# Reshaping a nanobody interface, side chain by side chain

Our target was a DUF4351 domain-containing protein from Sporosarcina.

Target sequence: MTLADQWREEGLQKGIEKGKQIGKEEALAEVAANQLTERFGKLPVDIKDAIMRADSIALGLLLSNIFRYESVEDVWKYIQ

Starting nanobody, numbered sequentially rather than by an antibody scheme: EVQLVESGGGLVQAGGSLRLSCVASGITVSDAFLAWYRQPPGNERDWVATIFDEHIFYADSVKGRFTVSRDNAKNTLYLQMNSLEPEDTATYYCWDVLNNIWGQGTLVTVSS

Predicted structure:
């Protein structure tokens, strides 16, 4: 394996890992939107947009606390 | 199909320790978004801890006393509970957040 082949393999592996992370964030955002919609009805546009921009840590905390929400507005504690 | 089975609950004296297990099937624990919840008698479910990827989060009430870990070979999520207090008495549930699947729960009773 040449040095160039090794660098090409490393670049491909980094791309696969980044794609997995993006896919997980999209899955978490979809789950958050669906569960919030089931609990509170149609989401305000600003909340839906904020969910789609949130990173995995914010979405994880949002979902972990979902049973504590009294209204959909409580999500603002975890996302912006 | 996804299944989660909790075990390890029981009666323990205040100040004692227990380790709960959540054995998973139909998913890989290392790739899953999993949480521990608990339901005290007569009360609503309350969040305990969440693990996904390399991130682990704890509710303030258990931080420093409870530890989440995984055994990938056994496809099992653990909750190590130390310095137990009577307020920790509850049925403990494992939750697969992304698939919305709950285990049956395991009862922990902490006596004073």

Nothing here was measured at the bench: all structures and effects on binding were computed predictions.

## Phe57Trp

We began in the binder's CDR2, where Phe57 rested against target Ile57 and Leu61. Swapping it for tryptophan gave a predicted loss. The variant could not be placed reliably on the target, so we could only guess that the larger ring fitted poorly. The starting design remained the reference, our best design so far.

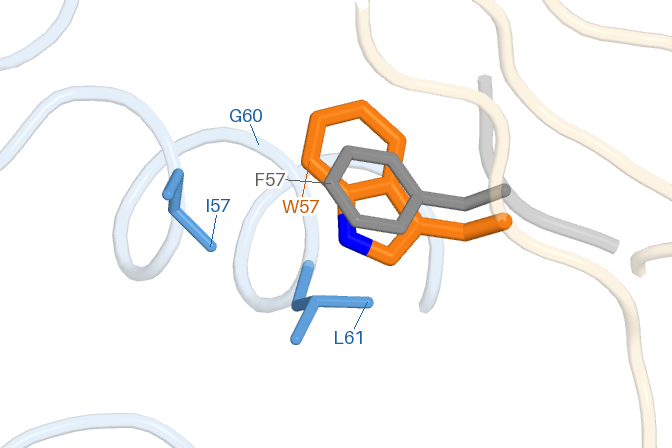
Phe57Trp near target Ile57, Gly60 and Leu61, with the old side chain in gray, the new in orange and the target's residues in blue. Only one of the repeated predictions is pictured each time, with dashes for its possible hydrogen bonds; some don't hold up in repeat predictions, and the text doesn't count them.

## Phe52Leu

Also in CDR2, Phe52 lay over target Ser56 and Gly60. With leucine there, predicted affinity was essentially unchanged, and the reference stood. Leu52 only grazed those residues and target Lys24, while binder Trp47 picked up target Asn65. Perhaps the phenylalanine had been contributing little.

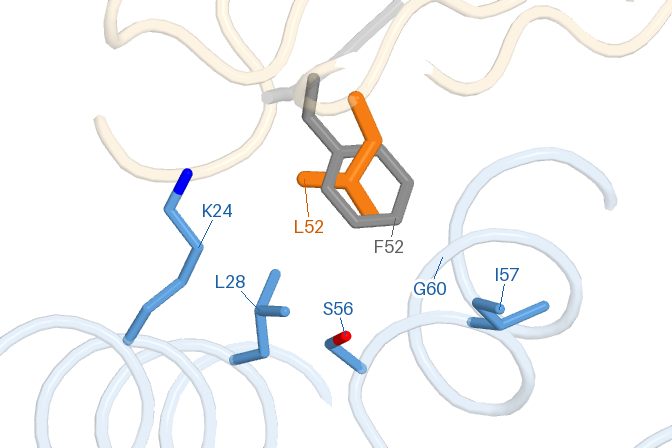
Phe52Leu beside target Lys24, Leu28, Ser56, Ile57 and Gly60.

## Asp31Gly/Ala59Glu

Asp31 in CDR1 had no lasting contact with the target, and Ala59 in CDR2 just brushed target Arg68. The predicted effect of changing both was neutral, so neither mutation was kept.

Gly31 stayed unengaged, but Glu59 formed a salt bridge with Arg68. Elsewhere, binder Trp47 gained target Asn65, and binder Trp95 lost target Phe67. Why no benefit from a new salt bridge? The lost aromatic contact, or the cost of pulling charges out of water, may have cancelled it.

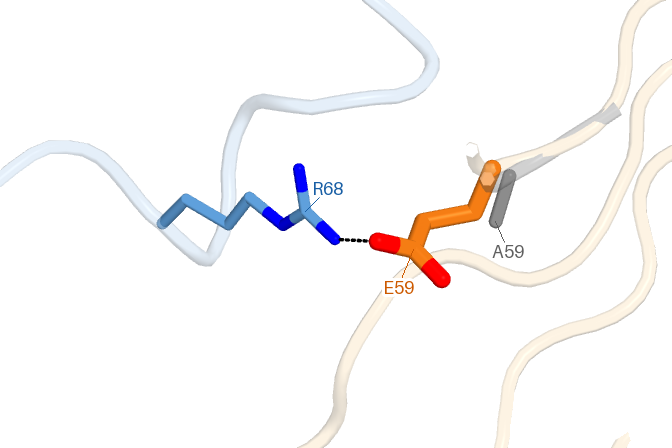
Ala59Glu and target Arg68.

## Phe33Val/Asp53Ser

Phe33 in CDR1 touched target Leu28 and Gly60, while Asp53 in CDR2 made a salt bridge with target Lys24. Shrinking both was expected to hurt badly, and we kept the reference. No dependable binding geometry emerged. Removing a ring and a complementary charge together plausibly cost too much, though we could not divide the blame.

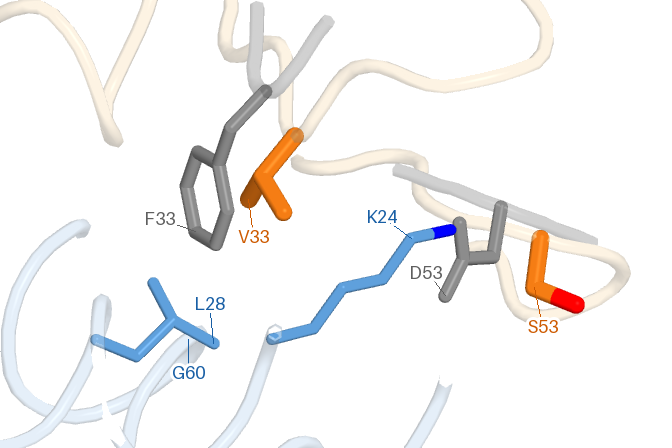
Phe33Val/Asp53Ser with target Lys24, Leu28 and Gly60.

## Phe52Trp/Val97Ala

This variant enlarged Phe52, over target Ser56 and Gly60, and trimmed CDR3's Val97, which touched target Leu63. The result was a predicted gain, and it became the reference.

Trp52 reached target Lys24 and Leu28. Ala97 still met Leu63, and its backbone hydrogen-bonded to target Gln35. Binder Phe33, Trp47 and Phe57 also gained target Leu63, Asn65 and Gly60, respectively. The broad indole may have suited the nonpolar parts of lysine and leucine while alanine let CDR3 settle, but neither mutation was tested alone.

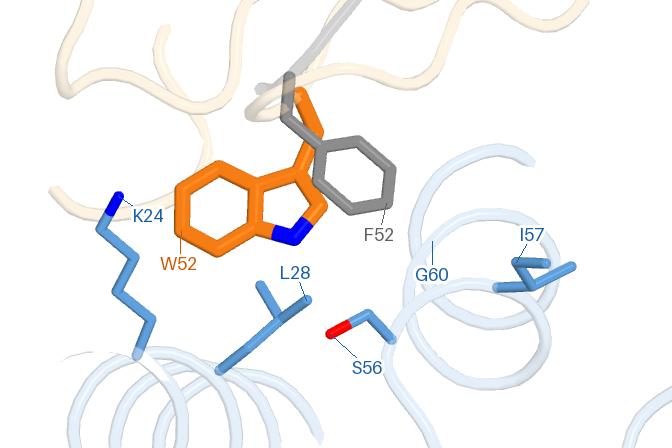
Phe52Trp among target Lys24, Leu28, Ser56, Ile57 and Gly60.

## Phe33Leu/Leu98Thr

Binder Phe33 now spanned target Leu28, Gly60 and Leu63, and Leu98 in CDR3 leaned on target Val31. Replacing the pair was expected to reduce affinity, so the variant was dropped.

Thr98 retained Val31, but Leu33 no longer reached Gly60. Binder Asn100 gained target Gln35, while binder Trp47, Phe57 and Trp95 lost target Asn65, Gly60 and Gln35, respectively. Losing the flat ring may have loosened the fit, although threonine could have contributed.

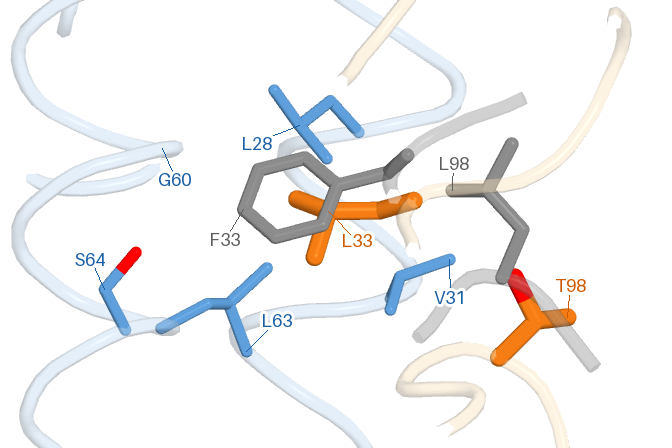
Phe33Leu/Leu98Thr with target Leu28, Val31, Gly60, Leu63 and Ser64.

## Leu98Gly

Next, binder Leu98, still against target Val31, lost its side chain altogether. The predicted effect was positive, and Gly98 joined the reference.

Glycine hardly reached Val31, and binder Trp47 and His55 let go of target Asn65 and Ile57. However, binder Asn100 now touched target Gln35 and hydrogen-bonded to target Glu38. Glycine's small size or backbone freedom probably helped CDR3 approach this polar patch.

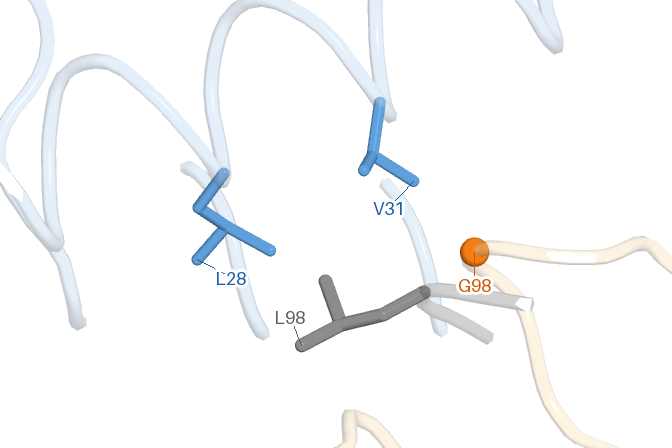
Leu98Gly near target Leu28 and Val31.

## Phe57Glu/Asn100Tyr

Binder Phe57 covered target Ile57, Gly60 and Leu61, while CDR3's Asn100 engaged target Gln35 and Glu38. Mutating both brought a large predicted loss, and the reference held.

Glu57 kept only Leu61, and Tyr100 touched Gln35 without bonding to Glu38. Binder Trp52 shifted from target Lys24 toward Ser56, Ile57 and Gly60. A charge on a hydrophobic patch and a missing hydrogen bond were both plausible causes.

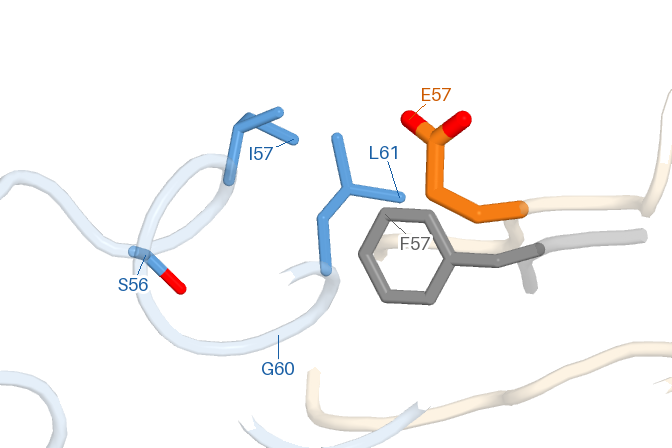
Phe57Glu beside target Ser56, Ile57, Gly60 and Leu61.

## Trp52Leu/Ala97Val

In the reference, Trp52 contacted target Lys24, Leu28 and Ser56, and Ala97 bonded through its backbone to target Gln35. Introducing leucine and restoring valine was expected to reduce affinity sharply, so neither was adopted.

Leu52 merely skimmed target Leu28, Ser56 and Gly60, whereas Val97 kept the backbone bond and touched target Leu63. Binder His55 regained target Ile57, but binder Phe57 lost Gly60 and Asn100 lost its bond to target Glu38. Leucine had earlier matched phenylalanine at position 52, which suggested that tryptophan offered something extra, though valine may also have disturbed CDR3.

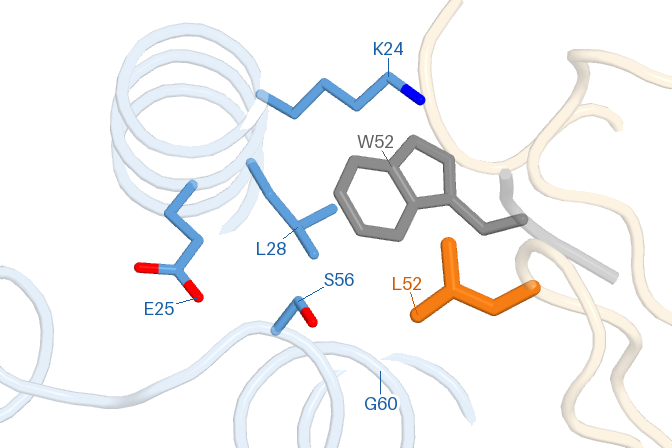
Trp52Leu with target Lys24, Glu25, Leu28, Ser56 and Gly60.

## Phe33Ile/His55Ser

Here binder Phe33, against target Leu28, Gly60 and Leu63, changed along with CDR2's His55, which lightly touched target Ser56 and Ile57. The predicted effect was strongly negative, and we set the variant aside. Ile33 traded Gly60 for target Val31, and Ser55 made no persistent contact. Since histidine had been so peripheral, suspicion fell on position 33.

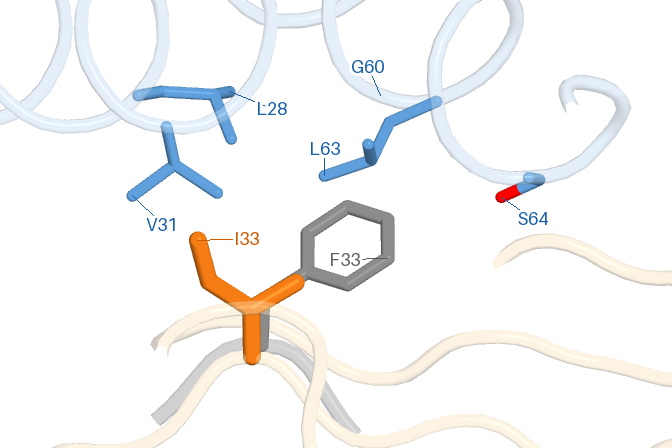
Phe33Ile, from the double mutation, with target Leu28, Val31, Gly60, Leu63 and Ser64.

## Phe33Ile

Then came isoleucine alone, replacing the same ring over target Leu28, Gly60 and Leu63. This too was a large predicted loss, leaving the reference intact. Again Ile33 gained target Val31 and gave up Gly60, so this mutation was enough to do the damage. Being hydrophobic apparently did not suffice: a flat ring can lie against the backbone exposed at a glycine in a way that a branched chain cannot easily copy.

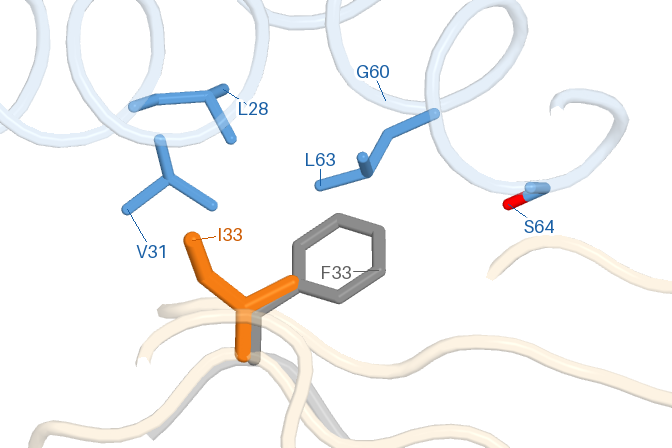
Phe33Ile alone, with target Leu28, Val31, Gly60, Leu63 and Ser64.

## Asn100Ser

Back in CDR3, Asn100 touched target Gln35 and hydrogen-bonded to target Glu38. Shortening it to serine was expected to help, and we carried the mutation forward. Ser100 hydrogen-bonded to both residues. Its compact hydroxyl, able to donate and accept, seemed better matched to this pair than the longer amide.

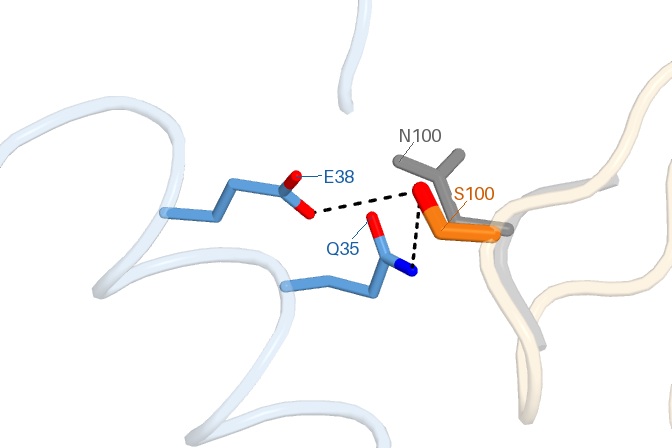
Asn100Ser facing target Gln35 and Glu38.

## Phe33Tyr/Trp95Tyr

Two binder aromatics became tyrosine: Phe33, on target Leu28, Gly60 and Leu63, and CDR3's Trp95, on target Gln35 and Phe67. Together these mutations were expected to hurt severely, and the reference stayed.

The modelled complex was too uncertain for us to read its contacts. A hydroxyl in nonpolar surroundings at position 33, or a smaller ring at 95, might have been responsible.

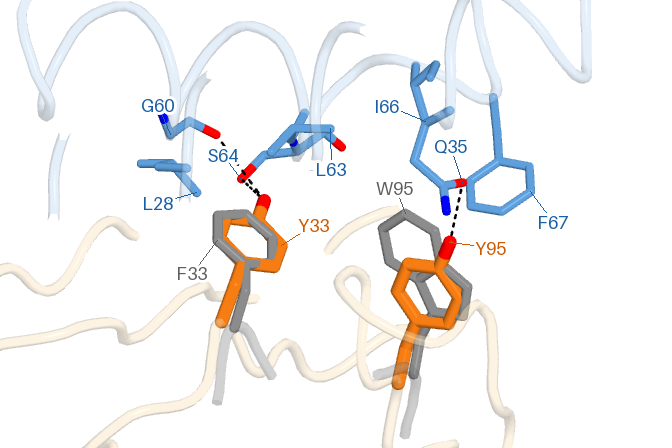
Phe33Tyr/Trp95Tyr amid target Leu28, Gln35, Gly60, Leu63 and Phe67.

## Thr50Ser/Phe57Tyr

In CDR2, Thr50 hydrogen-bonded to target Ser64, and Phe57 covered target Ile57, Gly60 and Leu61. Removing a methyl from one and adding a hydroxyl to the other was expected to enhance affinity. This became our reference.

Ser50 preserved its bond, while Tyr57 kept the ring's contacts and added a hydrogen bond to the backbone of target Ser56. Framework Trp47 gained a bond to Ser64 and binder Trp52 reached target Ala27, although framework Asp46 lost its salt bridge with target Arg68. Adding polar bonds without sacrificing packing was a likely benefit, but the credit belonged to the pair.

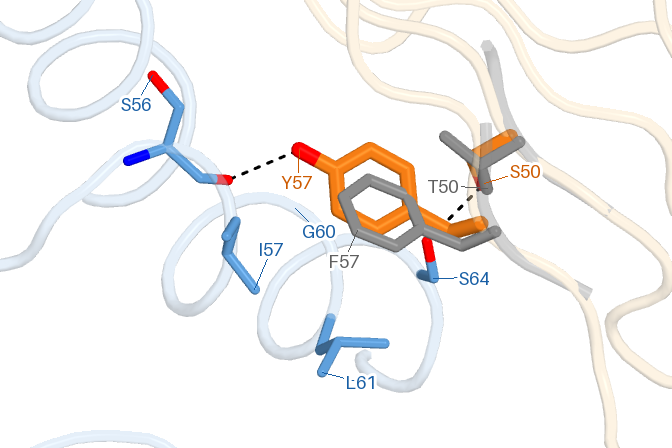
Thr50Ser/Phe57Tyr with target Ser56, Ile57, Gly60, Leu61 and Ser64.

## Ser50Arg/Trp52Leu

Binder Ser50 was bonded to target Ser64, and binder Trp52 lay against target Lys24, Ala27 and Leu28. Their replacement produced a steep predicted loss and was not retained. The variant found no convincing position on the target. Arginine may have crowded a site suited to small residues, on top of the loss of the indole.

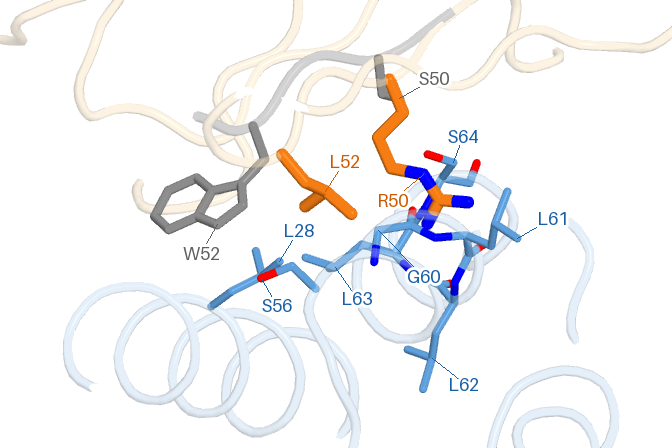
Ser50Arg/Trp52Leu laid onto the reference's pose, near target Leu28, Ser56, Gly60, Leu61 and Ser64.

## Ser100Pro

Binder Ser100 hydrogen-bonded to target Gln35 and Glu38. With proline in its place, the predicted effect was heavily negative, so serine stayed.

Pro100 touched Gln35 but made neither bond, and binder Trp95 lost Gln35. Binder Asp46 and Ala97 regained target Arg68 and Leu63, evidently without compensating. Proline has no hydrogen-bond donor and restricts the backbone, and either feature could have mattered.

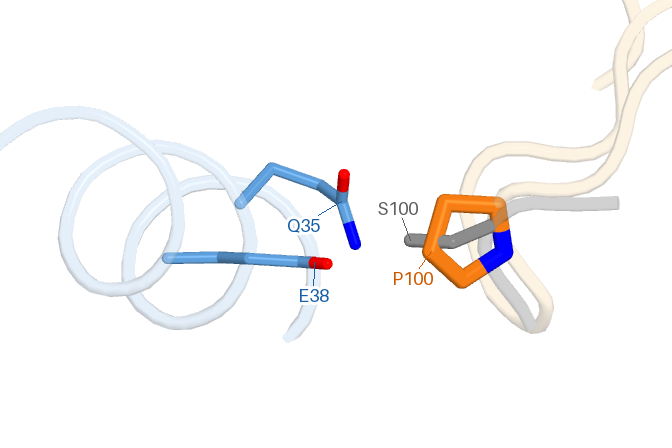
Ser100Pro beside target Gln35 and Glu38.

## Trp52Ile/Tyr57Phe

Binder Trp52 contacted target Lys24, Ala27 and Leu28, while binder Tyr57 covered target Ile57, Gly60 and Leu61 and bonded to the backbone of Ser56. Changing both was expected to reduce affinity greatly, and the reference was kept.

Ile52 held only Leu28. Phe57 preserved the packing but lacked the hydrogen bond, and the salt bridge from binder Asp46 to target Arg68 returned. The smaller footprint and the missing hydroxyl may both have contributed.

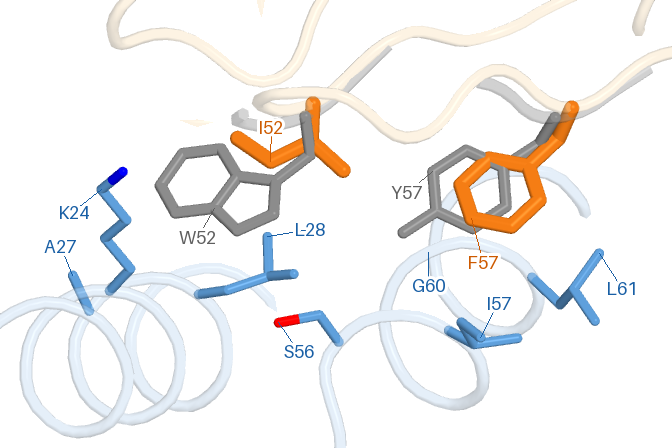
Trp52Ile/Tyr57Phe with target Lys24, Ala27, Leu28, Ser56, Ile57, Gly60 and Leu61.

## Thr50Ser/Phe52Trp/Phe57Tyr/Val97Ala/Leu98Gly/Asn100Ser

The best design overall carried these six mutations, with a confidently modelled interface and a large predicted gain over the start.

Final sequence: EVQLVESGGGLVQAGGSLRLSCVASGITVSDAFLAWYRQPPGNERDWVASIWDEHIYYADSVKGRFTVSRDNAKNTLYLQMNSLEPEDTATYYCWDAGNSIWGQGTLVTVSS

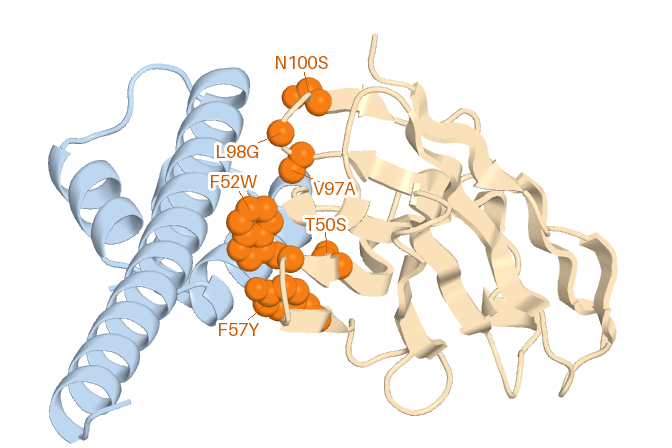
The whole final complex, with the target in pale blue, the binder in pale orange and the side chains that differ from the start as orange spheres.

So what did this target want? The predictions favored binder aromatics across its helices: Phe33 on target Leu28, Gly60 and Leu63; Trp52 on target Lys24, Ala27 and Leu28; and Tyr57 on target Ile57, Gly60 and Leu61, with a bond to the Ser56 backbone. Binder Tyr37, Trp95 and Trp102 gathered around target Phe67, binder Trp47 met target Ser64, and binder Asp53 paired with target Lys24, though none of these five was mutated alone.

Around those rings, the predictions favored small binder residues: a hydroxyl at position 50 for target Ser64, alanine and glycine at 97 and 98, and serine at 100 for target Gln35 and Glu38. Of the retained mutations, only Leu98Gly and Asn100Ser showed their predicted benefit in isolation.

The clearest things to avoid in the binder were isoleucine at 33, tryptophan at 57 and proline at 100. On the weaker evidence of paired mutations, the predictions also disfavored other replacements of Phe33, aliphatic substitutes for Trp52, arginine at 50 and a negative charge at 57.